Side-chain replacements in a minibinder against Mb0601

The target is the GntR-type helix-turn-helix domain of Mb0601, an uncharacterized transcriptional regulator from Mycobacterium bovis.

Target sequence: RSVPEEVFEQIATDVLTGEMPPGEALPSERRLAELLGVSRPAVREALKRLSAAGLVEVRQGDVTTVRDF

Starting binder sequence: PPDPLAEFHRLYQASPPELQAELKREYLENHRRALARWQEAKRRGEAEGTAVEVLRVLVEGVLARLIAKGRVRLAAQ

Backbone model:
């Protein structure tokens, strides 16, 4: 399992369980990389997959939020 | 129809810990399979303009199946 897949699964789980509630801003890519102990490119790839899956959305200024459902 | 993400969240919050763990595990496993199918289709040159929508449809299908399964299991408790 690739590092981007691991990051994706961790964040998707938090979104689905409500640990990250709707509309909440995620930490920056840099902060997520630090928190998860992974590279920034891996976080960037995971966020693209999360956005494609409809779980998060990227707002102006590179802020990513949980989709507001 | 209701947003599947909202429905899954409500089901999860209403579930006992053992079912919560099962729903999480099954979601991740099924999502990995759906993602792999989508990535393979993209590698074969299928619809680039709808790739985002295809993945979204696959993920929503996983959620719908888990919601139905979880509801049945809660009713049997």
């Amino acid at each position: 399992r690739s590092v981007p897949e691991e990051v994706f699964e961790q964040i998707a789980t938090d979104v689905l369980t409500g640990e990250m509630p709707p509309g909440e801003a995620l930490p920056s890519e840099r902060r997520l990389a630090e928190l998860l102990g992974v590279s920034r490119p891996a976080v960037r790839e995971a966020l693209k997959r999360l956005s494609a899956a409809g779980l998060v959305e990227v707002r102006q200024g590179d802020v990513t939020t949980v989709r507001d459902f | 129809p209701p947003d599947p993400l909202a429905e899954f969240h409500r089901l999860y919050q209403a579930s006992p810990p053992e079912l919560q763990a099962e729903l999480k595990r099954e979601y991740l496993e099924n999502h990995r399979r759906a993602l792999a199918r989508w990535q393979e289709a993209k590698r074969r040159g299928e619809a680039e303009g709808t790739a985002v929508e295809v993945l979204r449809v696959l993920v929503e299908g996983v959620l719908a199946r888990l919601i139905a399964k979880g509801r049945v299991r809660l009713a049997a408790q």

Binding has not been measured; every structure and outcome here is a computed prediction.

1. Arg32Lys and Leu55Met, applied to the starting binder, yield about the same predicted binding. Both are conservative, keeping a positive charge in helix 2 and a hydrophobic side chain in helix 3. Neither binder can be placed reliably on the target, so there are no contacts to compare. The starting design remains the parent sequence, on which the next variant is built.

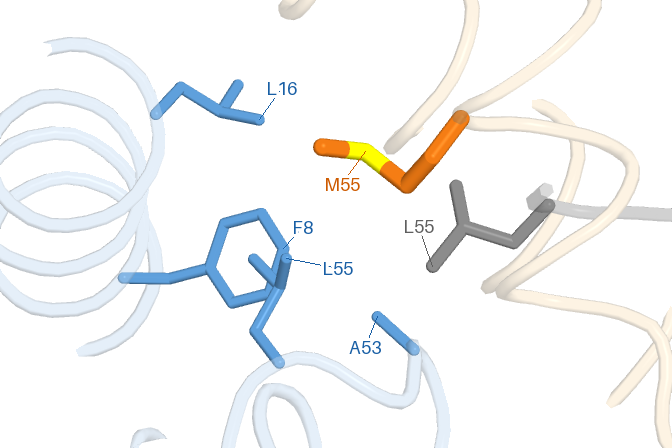
Leu55Met near target Phe8, Leu16, Ala53 and Leu55, with the old binder overlaid on the new pose, the old side chain gray, the new one orange and target residues blue. Only one of the repeated predictions is pictured each time, with dashes for its possible hydrogen bonds; the text counts only contacts that most of the models share.

2. If the binder acquires Asp3Leu, the complex is predicted to be less stable. The replacement trades a negative charge for a hydrophobic group in the loop before helix 1. With the binding mode still unresolved, no contact explains the loss, and Asp3 stays.

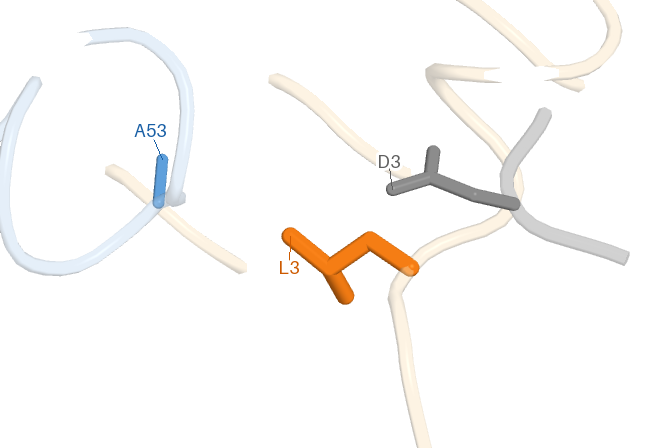
Asp3Leu near target Ala53, with the old binder overlaid on the new pose.

3. The variant with Leu5Pro, His9Tyr, Tyr27Phe and Gln39Glu shows neither gain nor loss in predicted binding. Helix 1 receives a rigid proline and a larger aromatic ring, while helix 2 loses a hydroxyl and gains a negative charge. The binder still has no dependable position on the target, and the parent sequence stands.

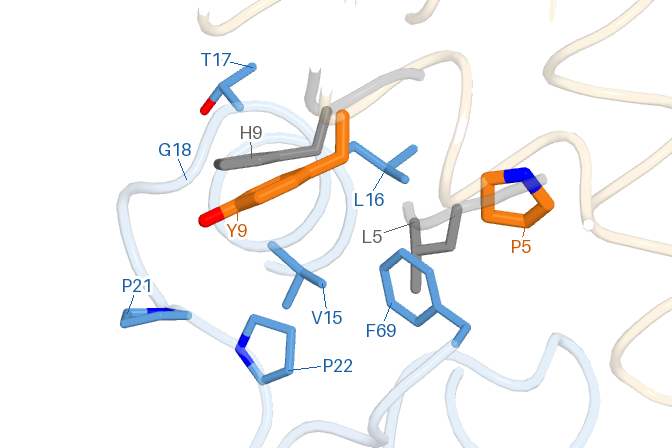
His9Tyr and Leu5Pro, with target residues including Leu16, Gly18, Pro22 and Phe69.

4. Ala6Ser and Phe8Ile together are expected to weaken the complex. Serine favors a helix less than alanine does, and isoleucine substitutes a β-branched chain for a broad ring. Helix 1 may suffer from either change, but there are no trustworthy contacts to consult. Neither is kept.

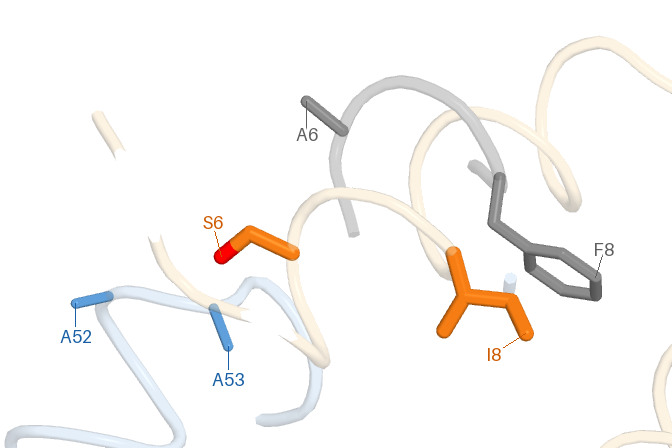
Ala6Ser and Phe8Ile near target Ala52 and Ala53, with the two binders overlaid.

5. Asp3Val is, by prediction, a loss for binding and is set aside. The placement of the binder remains uncertain. Two different hydrophobic residues have now fared worse than aspartate, which suggests that this loop position benefits from its charge or polarity.

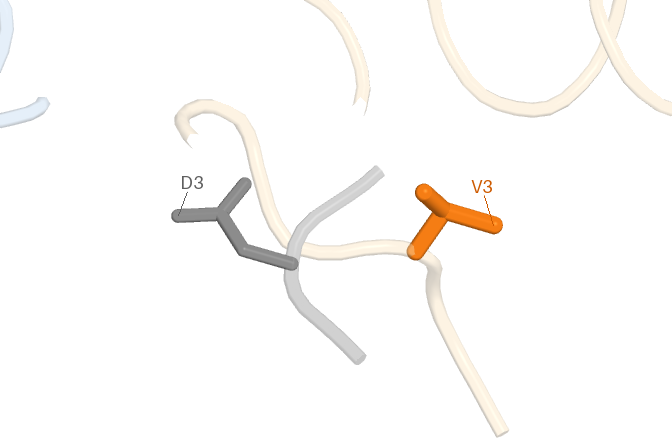
Asp3Val in overlaid binders, with no target residue close enough to draw.

6. In this model, Val72Ala appears to leave the binder better at binding the target, and it enters the parent sequence. The binder now takes up a defined position, yet Ala72, in helix 3, makes no consistent contact with the target. The benefit is presumably indirect, perhaps because alanine suits a helix better than valine does.

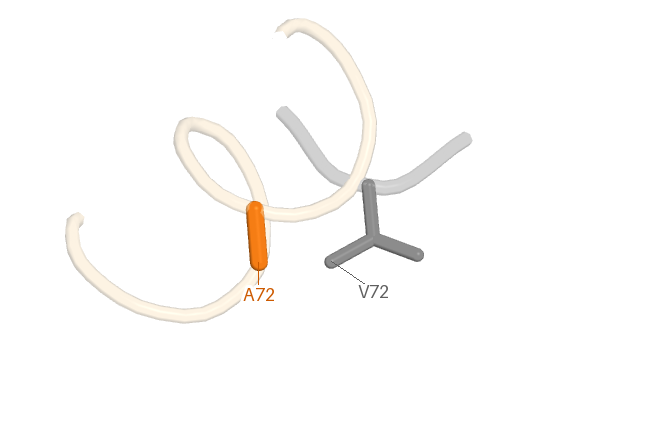
Val72Ala, with no target residue close enough to draw.

7. His31Tyr and Leu55Ala, applied together, yield a far tighter predicted binder, and both are carried forward. In helix 2, His31 lies against target Phe8, whereas the longer Tyr31 reaches both Phe8 and Glu9. In helix 3, Leu55 rests on target Ala52, and the smaller Ala55 meets Ala53 instead. Other contacts shift as well: binder Lys24, Arg32 and Ala51 now touch target Thr17, Glu9 and Arg49, respectively. Binder Leu35 and Trp38 leave target Arg49, and binder Glu48 loses its salt bridge to target Lys48. A larger ring on one helix and a smaller side chain on the next may let the binder seat better, although their contributions cannot be separated.

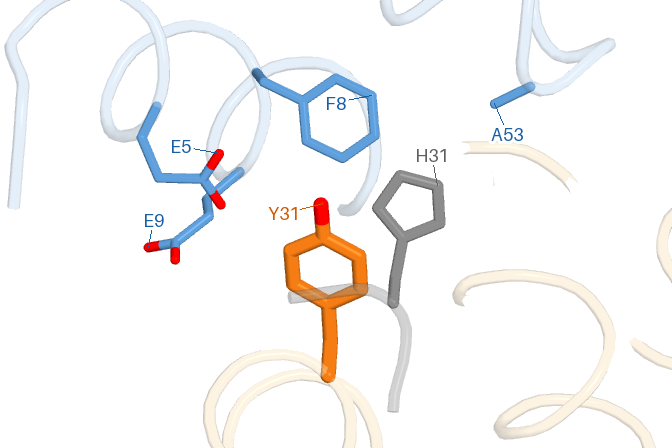
His31Tyr with target Glu5, Phe8, Glu9 and Ala53.

8. If the binder acquires Leu5Phe, Tyr31Arg, Ala55Leu and Val59Ala, the modelled complex becomes far less stable. All four alter interface residues. In the parent sequence, Leu5 touches target Leu55, Tyr31 covers target Phe8 and Glu9, Ala55 meets target Ala53, and Val59 also lies on target Phe8. The variant has no reliable binding mode and is discarded. Poorer packing around target Phe8 and renewed bulk at binder position 55 are plausible causes, but neither is isolated.

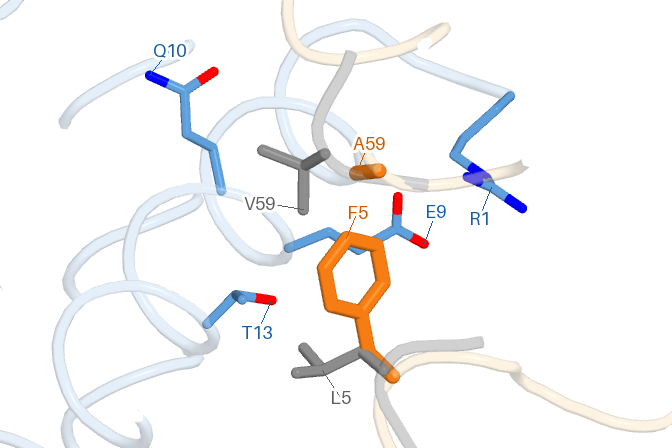
Leu5Phe and Val59Ala near target Arg1, Glu9, Gln10 and Thr13, with the two binders overlaid.

9. The variant with Leu5Pro and His9Tyr probably binds worse, according to the prediction, and is dropped. Pro5 keeps the contact with target Leu55 and adds Phe69, while Tyr9 keeps target Pro22 and Phe69 and adds Gly18. However, binder Ala55 and Arg56 both lose touch with target Ala53. The extra packing by helix 1 may come at the expense of helix 3.

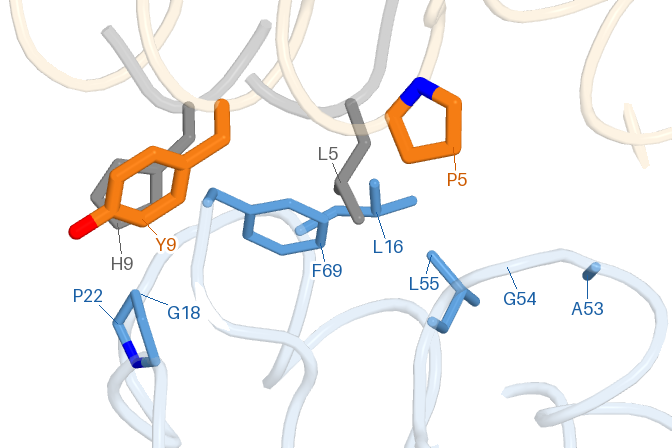
Leu5Pro and His9Tyr, with target residues including Gly18, Pro22, Leu55 and Phe69.

10. Ala51Pro is expected to leave the strength of the complex essentially unchanged. Alanine and proline both rest against target Arg49 from helix 3. Binder Val52 also gains contact with that arginine, and binder Arg56 forms a hydrogen bond to the backbone of target Ala52. These additions bring no evident advantage, so the parent sequence is retained.

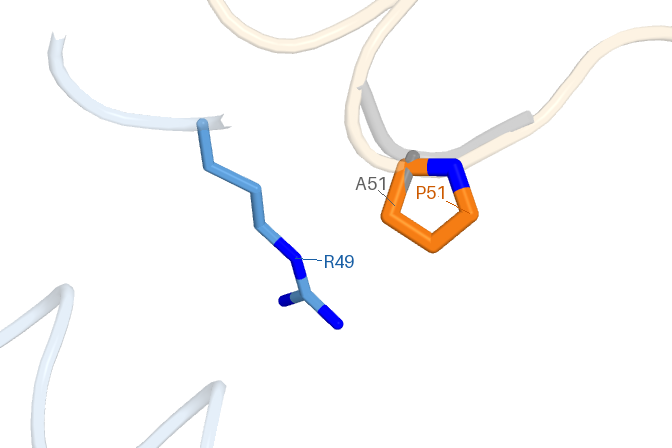
Ala51Pro beside target Arg49.

11. Phe8Glu with Tyr31His amounts to a large loss in computed binding, and both are rejected. Binder Phe8 ordinarily lies against target Leu16, a nonpolar partner poorly suited to a carboxylate. Histidine at position 31 shortens the side chain that spans target Phe8 and Glu9. Either change, or both, could explain why the binder no longer settles on the target.

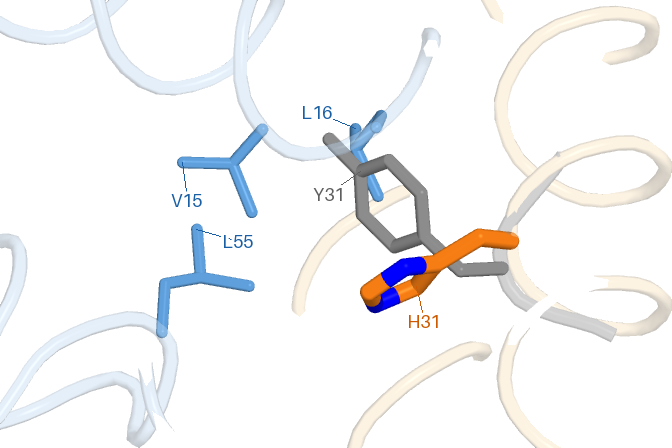
Tyr31His near target Val15, Leu16 and Leu55, with the two binders overlaid.

12. In this model, Ala51Trp and Leu63Phe appear to leave the binder far worse at binding, and neither is adopted. In the parent sequence, these helix 3 positions touch target Arg49 and Leu16, respectively; after replacement, the binder cannot be placed with confidence. Both changes add aromatic bulk, so crowding at one or both sites is a reasonable inference.

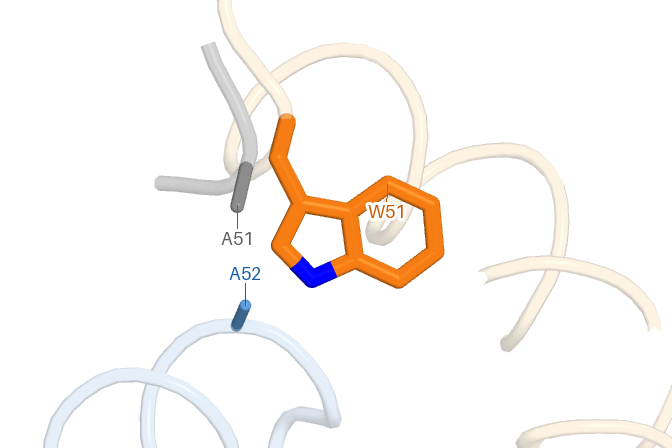
Ala51Trp near target Ala52, with the two binders overlaid.

13. His9Tyr and Val52Ala yield a binder predicted to be about equivalent to the parent sequence, which is retained. Tyr9 keeps target Pro22 but exchanges Phe69 for Gly18. Binder Val52 only grazes target Glu45, Lys48, Arg49 and Ala52, whereas alanine sits against Lys48 and Arg49. Elsewhere, binder Lys24 gains a salt bridge to target Glu19, binder Ala6 leaves target Phe69, and binder Arg32 escapes the like charge of target Arg1. The gains and losses may simply cancel.

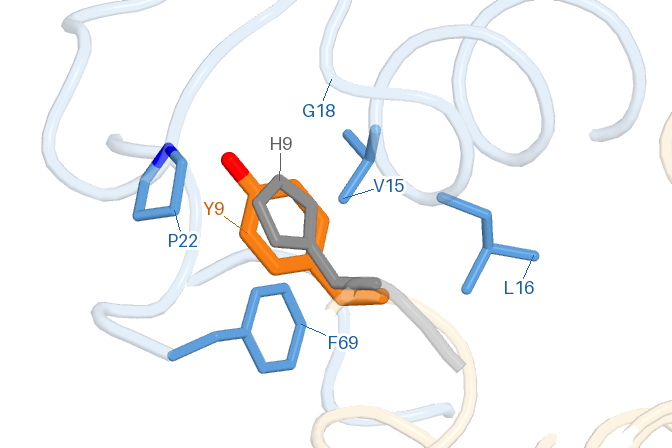
His9Tyr with target Val15, Leu16, Gly18, Pro22 and Phe69.

14. If the binder acquires Leu5Pro, His9Tyr, Tyr27Phe and Ala51Pro, the complex is predicted to be more stable, and all four enter the parent sequence. Pro5 again adds target Phe69 to its contacts, and Tyr9 adds target Gly18. Tyr27 touches target Leu16 alone, whereas Phe27 also meets Ala12, a nonpolar pairing that may suit a ring without a hydroxyl. Pro51 stays on target Arg49, now joined by binder Ala55, while binder Arg56 loses its packing against target Ala53. Variants 9 and 10 tested the other three replacements without benefit, which points toward Phe27 or toward cooperation among the four; Tyr27Phe has not been tested alone.

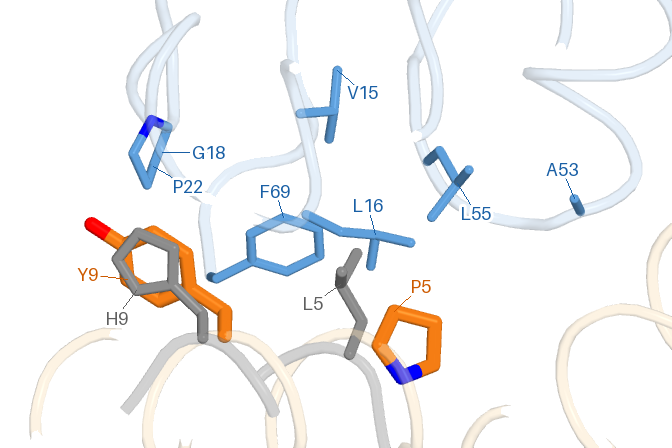
Leu5Pro and His9Tyr, with target residues including Leu16, Gly18, Pro22, Leu55 and Phe69.

15. The Ala68Val variant brings no predicted gain or loss and is not kept. Neither side chain at this helix 3 position makes a lasting contact with the target, which may be why the modest increase in size is tolerated.

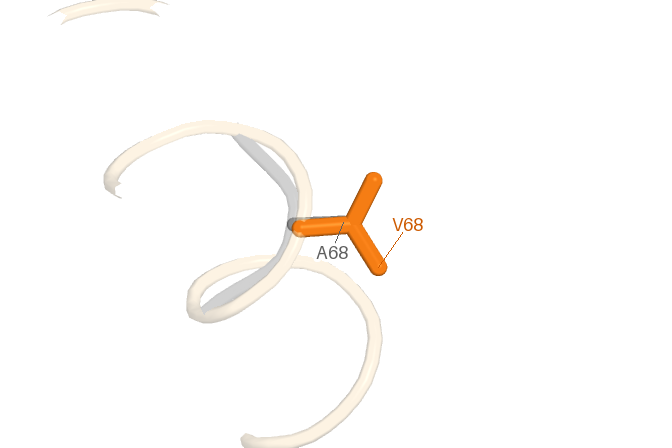
Ala68Val, with no target residue close enough to draw.

16. Pro5Ile is expected to leave the complex about as stable as before. Isoleucine preserves the contacts with target Leu55 and Phe69 and adds Gly54. Binder Arg56 regains target Ala53, while binder Ala55 loses target Arg49. The site seems to accept either nonpolar side chain, and Pro5 stays.

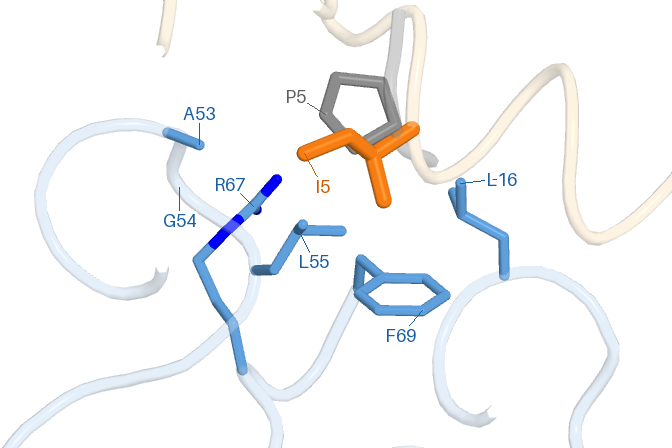
Pro5Ile, with target residues including Gly54, Leu55 and Phe69.

The best design overall is variant 14, which is predicted to bind far better than the starting binder. It carries Leu5Pro, His9Tyr, Tyr27Phe, His31Tyr, Ala51Pro, Leu55Ala and Val72Ala.

Final binder sequence: PPDPPAEFYRLYQASPPELQAELKREFLENYRRALARWQEAKRRGEAEGTPVEVARVLVEGVLARLIAKGRARLAAQ

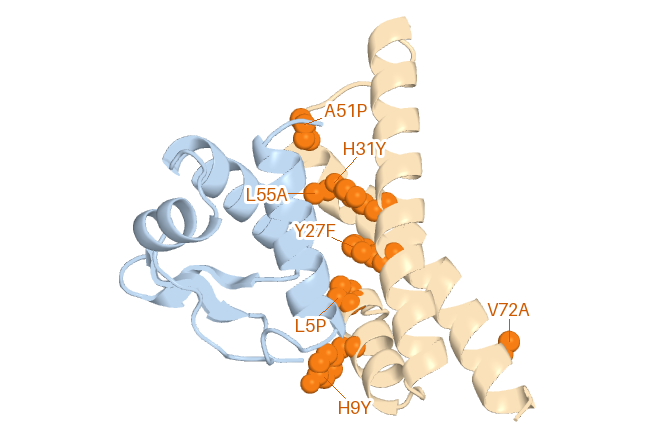
The final complex, with the target pale blue, the binder pale orange and side chains that differ from the start as orange spheres.

The predictions favor a binder that covers target Phe8 and Leu16 with aromatic and aliphatic side chains. Binder Phe8, Phe27 and Leu63 gather around target Leu16, while binder Tyr31 and Val59 lie on target Phe8. Beside them, compact residues at binder positions 51 and 55 suit the surface formed by target Arg49 and Ala53. Helix 1 covers the target's loops, with proline or isoleucine at position 5 against Leu55 and Phe69, and an aromatic ring at position 9 against Pro22.

Polar contacts complete the modelled interface. Binder Gln13 and Arg56 form hydrogen bonds to the backbone of target Thr17 and Ala52, respectively. Binder Arg32 makes a salt bridge with target Glu9, despite lying near target Arg1. Binder Asp3 makes another with target Arg67, which may explain why hydrophobic replacements there fared worse.

Besides removing that aspartate, the predictions disfavor combinations that put charge into the hydrophobic center, give up Tyr31, or add bulk at binder positions 51, 55 and 63, although these changes were never tested singly. Added contacts alone do not ensure better predicted binding, and a residue away from the interface, such as binder Ala72, can still improve it.